How does a binder cover an oily surface when charged side chains sit right beside it? That is the problem posed by this site on a DUF2797 domain-containing protein from Streptomyces, where valines and leucines lie close to arginines and glutamates that need water or polar partners.

Target sequence: MAADTYADDPRPYRVYLAWFGPGLVKVGITGVAREGVRLLEQGALAYCWLGQGPLMAARRAEEVVRHGLGVPDRIPYARKRAARAGGGDCRSELERVHGAARKVPGWPETLEPLPDEVVEHGAVFGLPLPYGGLVRGLRDGAVLVGTVRGVAGPDVHLDVAGEPATVVLDTRRLAGWCLAGVGEDAVTTAGLVERVEEGGEQGELF

Starting nanobody (VHH): QVQLQESGGGLVQAGGSLRLSCAASGSVALILIMGWYRQAPGKQREFVAISYLGYTKYAGSVKGRFTISRDNAKNTVYLQMNSLEPEDTAVYYCNVLQFGVDYWGQGTQVTVSA

Predicted complex (target, then binder):
């Protein structure tokens, strides 16, 4: 048989569980061809695969996990950032949810189950990444000088002279900006705010 | 708002080398994730390599033969391809993943003859 009879893989999607810190597990789907790049972009501190299959099977499994186990399909970014200070047992939490997901009624037959092999991003991101401040109020001509301590999802954690804790640059705030290098003697002029000032106007109902 | 321009493709004999380049332009700021994918005739696009700042990851079929690198000042990513095999023949696409959005180049053809 010609090898080209297998040119199309009917399982282009994977269902994942992503851990962002203690009690912060979400479910999602991503293309197999992506090799987990979305999990790096989202700042997942660890993850594991639940299964692989066609898009509709992956979406069904995501729905089953959401509704059957109460695992959300998104986590507010401020909560993800706060949890990077460390703590928790990603393996225990992910293995527990992975095992429970296999028992939820309604699991699609066309989703091939995958083992609960946990991948950790701590070394990749440079965890732990506690922080005390944020870059705010970028203006034309503002200068930011610092040493990169780590990167998680869209966030760059910087040591900035005069700041007692790292400062986060959320690179999503750079959308539409052009960046240029600065001289060796440049000092930070970009506005910085304390972490508390990012704190919530929005309450969680529960 | 990100435009990607690949270069460096061509025809090479098996065992040879090529270096691909991809420059990002347009509304670019700090790009954290850049990578390479490829698509052979009759097949789906597949992952080749990514760079996430200093972290790199490779497809198993190219590990040890291909090296991804980048020049952050120029928003440019490179793919050094050594020990090329006919199976590496494909259109190679540059990819940037930024703010949840994928940007793709037009692709550059790499052909490896026996």
């Amino acid at each position: 048989m010609a090898a080209d009879t297998y040119a199309d893989d009917p399982r282009p999607y994977r269902v994942y569980l992503a851990w962002f810190g203690p009690g912060l597990v979400k479910v999602g789907i991503t293309g197999v061809a992506r090799e987990g790049v979305r999990l790096l972009e989202q700042g997942a501190l660890a993850y594991c695969w639940l299964g692989q299959g066609p898009l509709m099977a992956a979406r069904r499994a995501e729905e089953v996990v959401r509704h059957g186990l109460g695992v959300p399909d998104r986590i507010p970014y401020a909560r993800k950032r706060a949890a990077r200070a460390g703590g928790g047992d990603c393996r225990s939490e992910l293995e527990r949810v992975h095992g429970a997901a296999r028992k939820v009624p309604g699991w699609p037959e066309t989703l091939e189950p995958l083992p609960d092999e946990v991948v950790e991003h701590g070394a990749v991101f440079g965890l732990p990444l506690p922080y005390g401040g944020l870059v705010r109020g970028l203006r034309d001509g503002a200068v930011l000088v610092g040493t990169v301590r780590g990167v998680a999802g869209p966030d760059v954690h910087l040591d900035v002279a005069g700041e007692p804790a790292t400062v986060v640059l959320d690179t999503r705030r750079l959308a539409g900006w052009c960046l240029a290098g600065v001289g060796e003697d440049a000092v930070t002029t970009a506005g910085l705010v304390e972490r508390v000032e990012e704190g919530g106007e929005q309450g969680e109902l529960f | 708002q990100v435009q990607l321009q690949e270069s460096g493709g061509g025809l090479v004999q098996a065992g040879g080398s090529l270096r691909l380049s991809c420059a990002a332009s347009g509304s670019v700021a700090l790009i954290l994730i850049m990578g390479w994918y490829r698509q052979a005739p009759g097949k789906q696009r597949e992952f080749v390599a990514i760079s996430y700042l200093g972290y790199t990851k490779y497809a198993g079929s190219v590990k040890g033969r291909f090296t991804i690198s980048r020049d952050n000042a120029k928003n440019t990513v490179y793919l050094q391809m050594n020990s090329l095999e006919p199976e590496d023949t494909a259109v190679y696409y540059c990819n940037v993943l930024q703010f949840g959005v994928d940007y793709w180049g037009q692709g550059t053809q790499v052909t490896v003859s026996a």

The structures and the direction of each binding change are computational predictions, unconfirmed by measurement. Numbering is sequential along each chain, not an antibody scheme, and all substitutions are in the binder.

At the start, the binder's CDR1 loop lies against target Pro154, Thr171 and Leu174. CDR2 covers a hydrophobic patch that includes target Leu40, Val124, Phe125 and Val151, while CDR3 meets the charged target residues Arg34, Arg38 and Glu41. Each design is made from the running best and compared with it, and only predicted improvements are carried forward.

Q: Is this binder improved by p.Leu30Phe?

A: It appears not; predicted binding hardly changes. In CDR1, Leu30 rests against target Thr171. The larger phenylalanine keeps that contact and also reaches target Leu174 and Leu179, but the extra hydrophobic contact brings no clear benefit, so leucine stays.

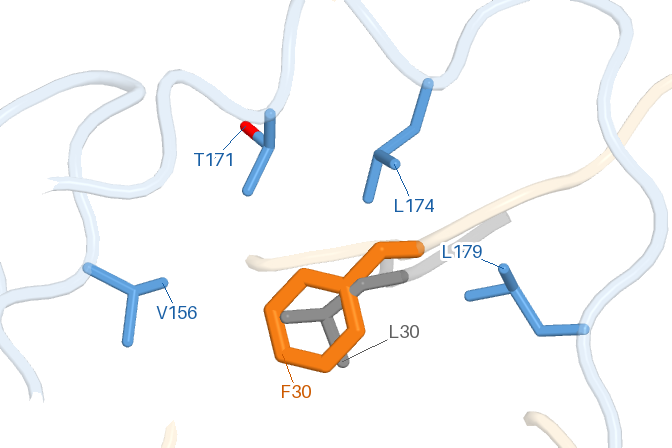
The p.Leu30Phe substitution, with the old side chain gray, the new one orange, and target Val156, Thr171, Leu174 and Leu179 blue. Dashes in these pictures mark polar contacts in a single prediction; the description keeps to bonds found in a majority of the models.

Q: For the p.Ala29Leu + p.Leu32Val variant, what is the direction of any change in binding?

A: No directional change is predicted, and neither substitution is kept. The binder shifts, with CDR1 position 29 moving from target Leu174 to Leu179 and Ala180, and position 32 from target Pro154 to Val151. Framework Phe47 gains a backbone hydrogen bond to target Ala33, while Leu30 leaves target Thr171. Gains and losses may simply cancel.

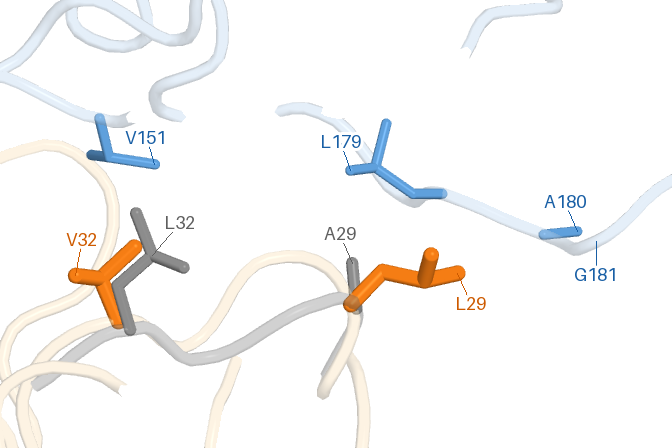
The p.Ala29Leu + p.Leu32Val substitutions near target Val151, Leu179 and Ala180, with the old binder overlaid on the new pose.

Q: Which direction does binding move with p.Phe99Asn?

A: Upward in the prediction, and this becomes the running best. In CDR3, Phe99 lies against target Thr171 and Arg172. Asparagine retains the arginine contact, and its backbone hydrogen-bonds to target Glu41; Ala29 also reaches target Leu179. A smaller, polar residue may let the loop settle more comfortably among these charges.

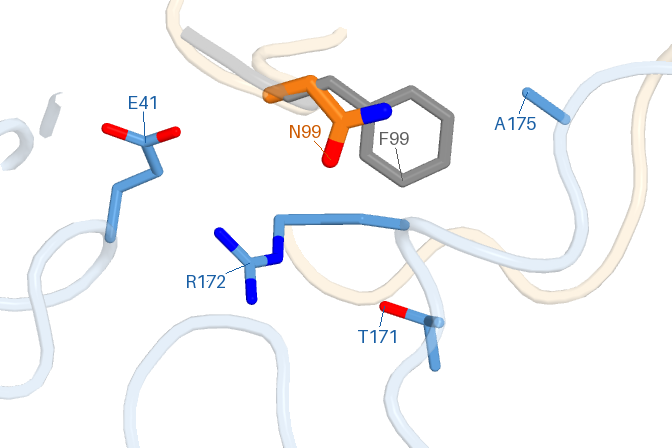
The p.Phe99Asn substitution beside target Glu41, Thr171 and Arg172.

Q: Is this binder improved by p.Ile33Arg?

A: It appears not; predicted binding worsens greatly. Ile33 in CDR1 touches target Leu40 and Glu41. Arginine could in principle pair with the glutamate, but the variant cannot be placed reliably on the target. Its long, charged side chain may be a poor fit for the space.

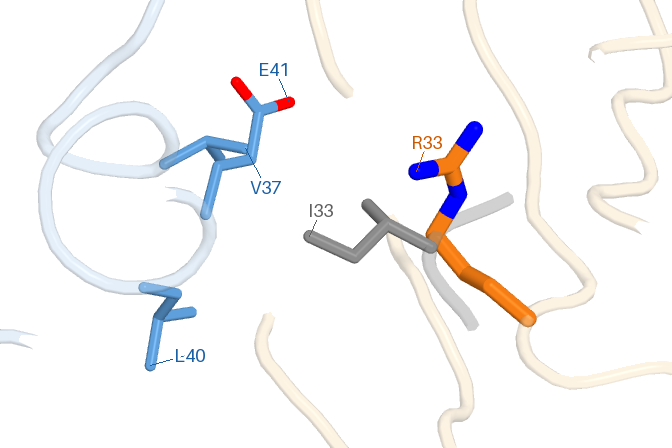
The p.Ile33Arg substitution with target Val37, Leu40 and Glu41.

Q: For p.Ile33His + p.Leu97Asn, which way does binding change, if at all?

A: Downward: modelled binding deteriorates sharply. His33 still meets target Glu41 but gives up isoleucine's contact with target Leu40. In CDR3, Leu97 covers target Val37 and Glu41, whereas asparagine only grazes the glutamate. That glutamate also loses its hydrogen bonds to the backbones of Asn99 and Gly100, and has the binder's like-charged Asp102 nearby. Together, the polar replacements seem to unsettle its surroundings.

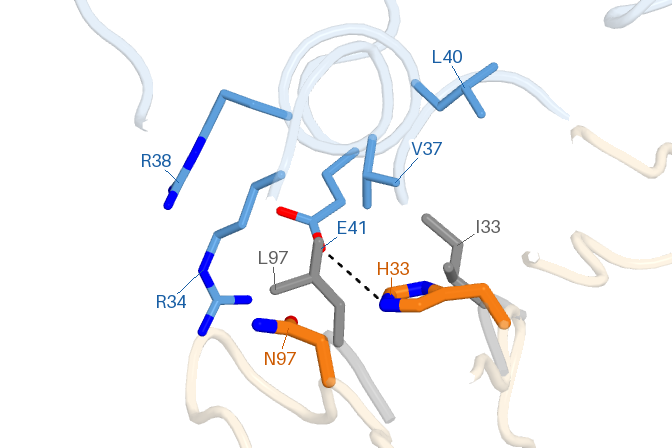
The p.Ile33His + p.Leu97Asn substitutions facing target Val37, Leu40 and Glu41.

Q: Which direction does binding move with p.Leu30Phe + p.Gly54Leu?

A: Nowhere; the prediction stays about flat, and the pair is set aside. Here Phe30 touches target Thr171 just as leucine does. Position 54 in CDR2 makes no lasting contact as either glycine or leucine, so the added bulk finds nothing new to hold.

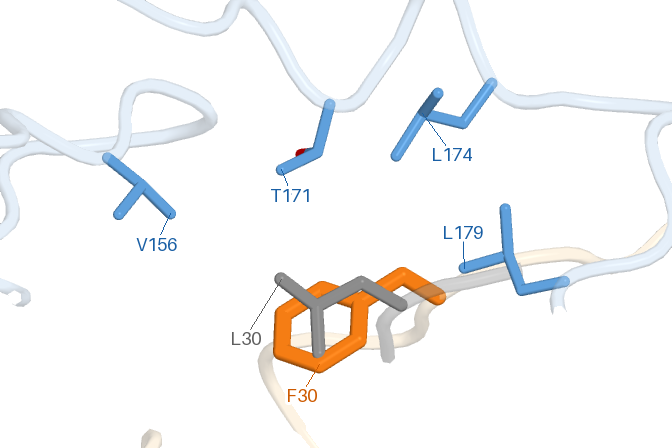
The p.Leu30Phe substitution near target Thr171, Leu174 and Leu179.

Q: Is this binder improved by p.Tyr52His + p.Leu97Phe?

A: It appears not; computed binding is far worse. Tyr52 in CDR2 nestles among target Leu40, Val124, Phe125 and Val151 and hydrogen-bonds to the backbone of target Gly153, while Leu97 meets target Val37 and Glu41. The variant has no trustworthy placement. Histidine may underfill the hydrophobic patch, or phenylalanine may crowd the target helix, but the two effects cannot be separated.

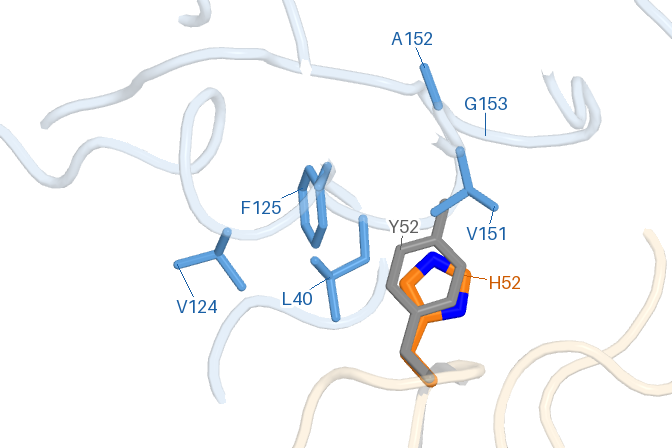
The p.Tyr52His substitution among target Leu40, Val124, Phe125, Val151 and Gly153.

Q: For the p.Leu53Phe + p.Gly54Leu variant, what is the direction of any change in binding?

A: Upward: predicted binding improves, and both substitutions join the running best. In CDR2, Leu53 touches target Val151, while phenylalanine spans both Val148 and Val151 on the target's strand surface. Leu32 now contacts target Val151 and Tyr52 hydrogen-bonds to that valine's backbone, although Asn99 loses its bond to target Glu41. Leu54 has no steady partner, so the broader ring is the likelier contributor, though it is not tested alone.

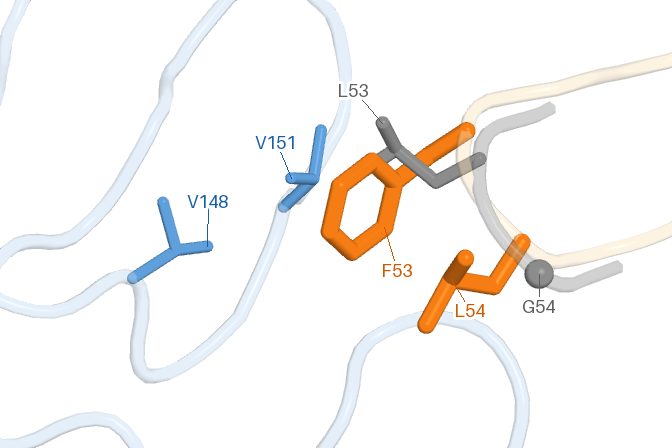
The p.Leu53Phe + p.Gly54Leu substitutions with target Val148 and Val151.

Q: Which direction does binding move with p.Ser27Ile + p.Tyr55Ala?

A: Downward, by prediction. Ser27 in CDR1 only brushes target Gly176, and isoleucine finds no stable contact. In CDR2, Tyr55 bridges target Leu40 and Val124, but alanine reaches only the valine. Lys57 also loses its salt bridge to target Glu35. Removing the ring probably leaves part of the hydrophobic patch uncovered.

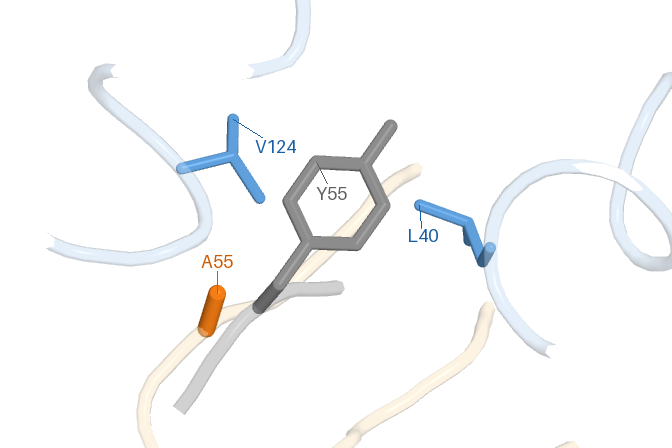
The p.Tyr55Ala substitution beside target Leu40 and Val124.

Q: Is this binder improved by p.Phe53His + p.Gly100Tyr?

A: It appears not; expected binding is about the same, and neither is retained. His53 keeps target Val151 but loses target Val148. In CDR3, Tyr100 preserves glycine's backbone bond to target Glu41, leans against that residue and hydrogen-bonds to target Tyr77. Asp102 adds a salt bridge to target Arg38. These gains may offset poorer hydrophobic coverage at position 53.

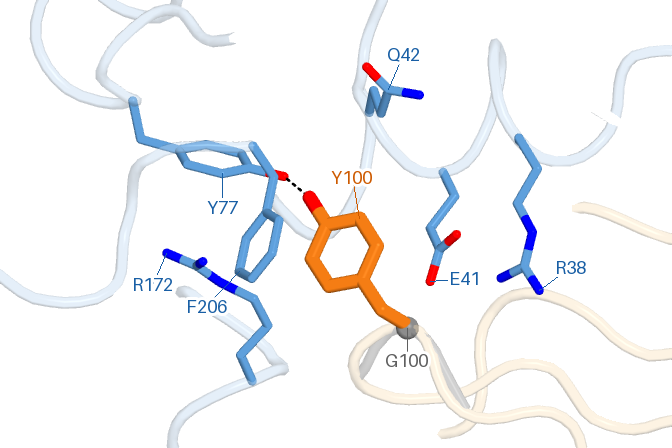
The p.Gly100Tyr substitution near target Arg38, Glu41 and Tyr77.

Q: For p.Phe53Leu + p.Tyr55Gly, which way does binding change, if at all?

A: Downward: computed binding deteriorates greatly. Leu53 loses target Val148, while Gly55 loses target Leu40 and scarcely meets target Val124. Tyr52 also gives up target Leu40 and its bond to target Val151. Leu54 moves onto the target's strand surface, apparently without compensating. Both rings are gone, and glycine may also loosen the loop.

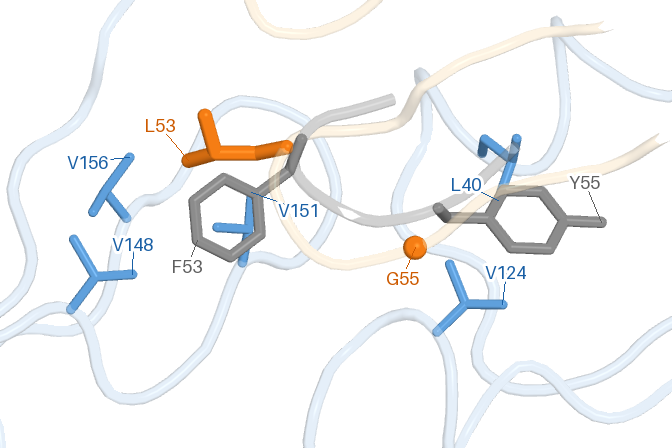
The p.Phe53Leu + p.Tyr55Gly substitutions with target Leu40, Val124, Val148 and Val151.

Q: Which direction does binding move with p.Tyr52Ile + p.Tyr55Trp?

A: Steeply downward in the model. Ile52 retains only target Leu40, losing the other hydrophobic contacts and the hydrogen bonds to the backbone of target Val151 and Gly153. Trp55, despite its size, keeps target Val124 but not target Leu40. Hydrophobicity alone seems insufficient here: tyrosine at position 52 offers reach, a flat face and a hydroxyl, all of which isoleucine lacks.

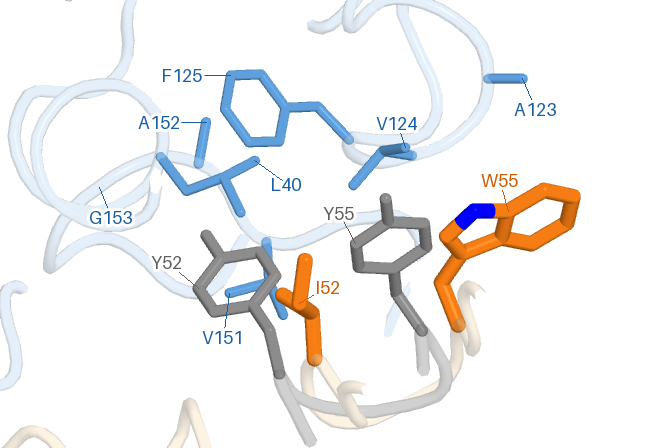
The p.Tyr52Ile + p.Tyr55Trp substitutions among target Leu40, Val124, Phe125, Val151 and Gly153.

Q: Is this binder improved by p.Phe53Leu + p.Asp102Trp?

A: It appears not; predicted binding is much weaker. Position 53 again loses target Val148. In CDR3, Asp102 forms a salt bridge with target Arg34, whereas tryptophan lies against target Arg34 and Val37 with no countercharge to offer. Tyr52 also loses target Val124 and its bond to target Val151. The missing charge pair and reduced CDR2 packing may both matter.

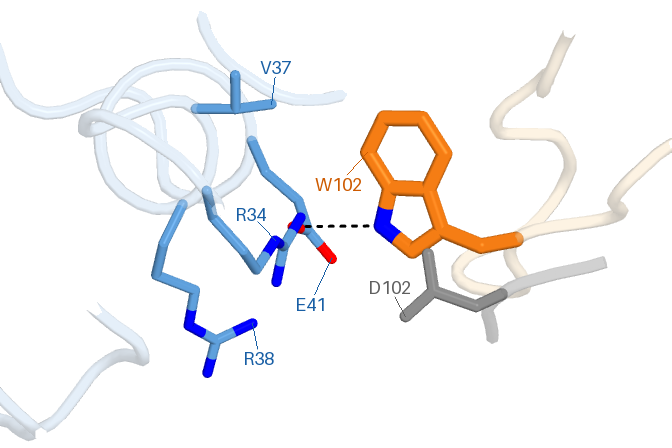
The p.Asp102Trp substitution facing target Arg34, Val37, Arg38 and Glu41.

Q: For the p.Leu32Tyr + p.Leu97Ile variant, what is the direction of any change in binding?

A: Downward: modelled binding deteriorates severely. Leu32 fits among target Val151, Pro154 and Thr171, but tyrosine holds no consistent contact. Position 97 exchanges target Glu41 for target Val37. The binder shifts, and Tyr52 loses target Leu40 and its bond to target Val151. Tyr32 may be too bulky, though isoleucine's different branching could contribute.

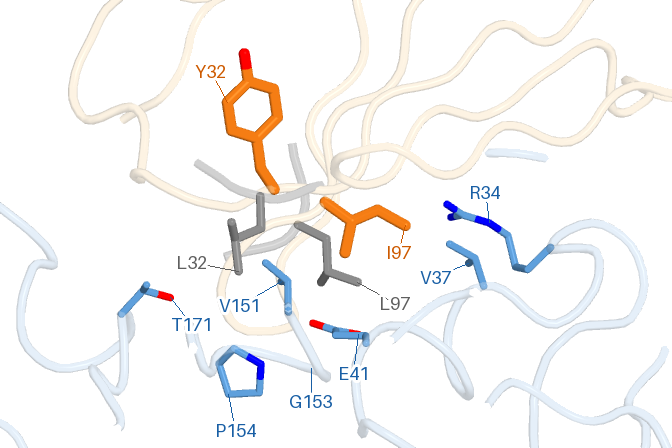
The p.Leu32Tyr + p.Leu97Ile substitutions with target Val37, Glu41, Val151, Pro154 and Thr171.

Q: Which direction does binding move with p.Ile33Arg on the present running best?

A: Far downward, the prediction says. Arg33 replaces isoleucine's packing against target Glu41 with a salt bridge, but the binder moves. Tyr52 loses target Leu40 and Val124, and Ala29 loses target Leu174. An attractive charge pair apparently cannot repay the disruption of making room for it.

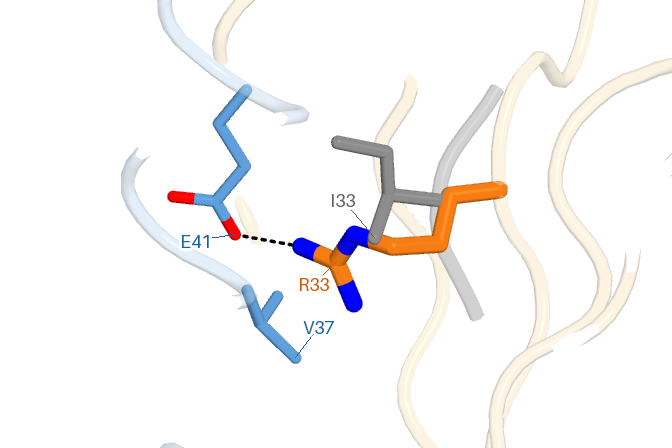
The p.Ile33Arg substitution beside target Val37 and Glu41.

Q: Is this binder improved by p.Ser27Asn + p.Gly100Gln?

A: It appears not; computed binding barely moves, and the running best stands. Asn27 turns serine's glancing contact with target Gly176 into a hydrogen bond to its backbone. Gln100 makes the same backbone bond to target Glu41 as glycine. A new bond at the rim may be worth little because water can supply one too.

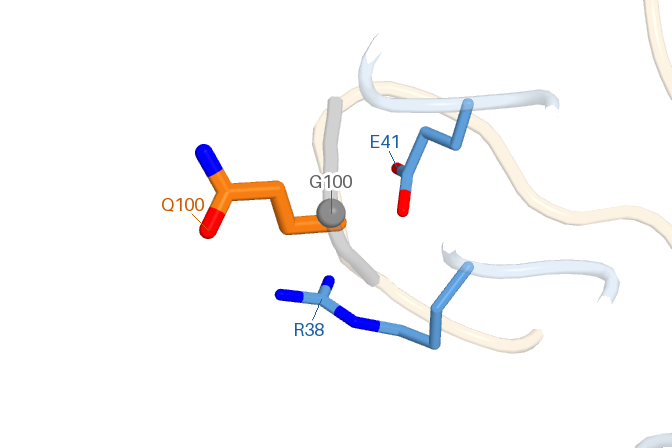
The p.Gly100Gln substitution near target Arg38 and Glu41.

Q: For p.Ile50Leu + p.Phe53Trp, which way does binding change, if at all?

A: Upward: binding is predicted to improve, and both substitutions are carried forward. These CDR2 positions keep their partners, target Val37 for Leu50 and target Val148 and Val151 for Trp53. Between them, Tyr52 gains a hydrogen bond to the backbone of target Ala152. A wider ring and altered branching may seat the loop more snugly, but neither can be credited alone.

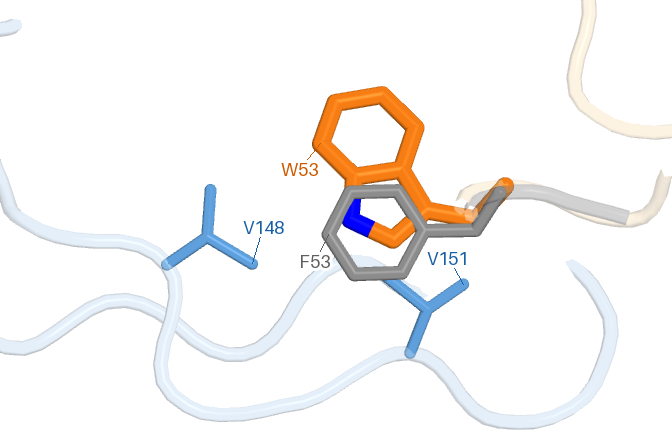
The p.Phe53Trp substitution with target Val148 and Val151.

Q: Which direction does binding move with p.Leu30Phe + p.Leu50Ile?

A: Downward in the prediction. Position 30 still touches target Thr171 and position 50 still touches target Val37, so the contacts do not explain the decline. Since p.Leu30Phe is roughly neutral in an earlier background, suspicion falls tentatively on the return to Ile50.

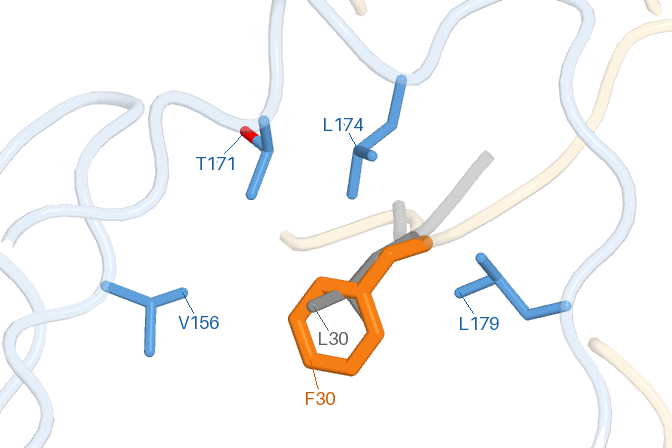
The p.Leu30Phe substitution alongside target Val156, Thr171, Leu174 and Leu179.

The overall best design carries p.Ile50Leu + p.Leu53Trp + p.Gly54Leu + p.Phe99Asn relative to the start. It is predicted to bind far better than the starting nanobody, with a confidently modelled interface.

Final sequence: QVQLQESGGGLVQAGGSLRLSCAASGSVALILIMGWYRQAPGKQREFVALSYWLYTKYAGSVKGRFTISRDNAKNTVYLQMNSLEPEDTAVYYCNVLQNGVDYWGQGTQVTVSA

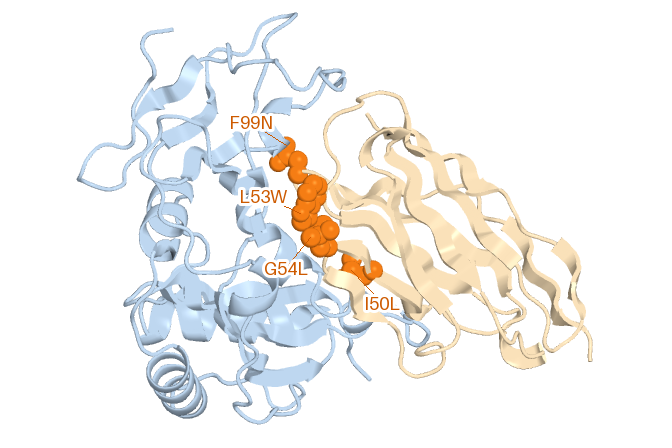
The final complex, with the target pale blue, the binder pale orange, and side chains that differ from the start as orange spheres.

For this target, the predictions favor an aromatic CDR2 over the hydrophobic patch. Tyr52 sits at its centre, combining ring packing with hydrogen bonds to the target backbone from Val151 to Gly153. Tyr55 covers target Leu40 and Val124, and a large hydrophobic ring at position 53 spans target Val148 and Val151. Leu54 comes along without a steady contact of its own.

Around that core, they favor medium-sized aliphatic side chains: Leu32 by target Pro154, and Ile33, Leu50 and Leu97 along the target helix bearing Val37. Polar partners serve the charges, with Asp102 paired to target Arg34, Lys57 to target Glu35, and the CDR3 backbone to target Glu41. At position 99, small, polar asparagine is preferred to phenylalanine.

Designs that add contacts at positions 27, 30 or 100 show no clear predicted gain. The predictions argue against arginine at position 33 and, from paired substitutions, against replacing Tyr52, stripping the ring from position 55, enlarging Leu32, making positions 33 and 97 polar, or giving up the charge of Asp102.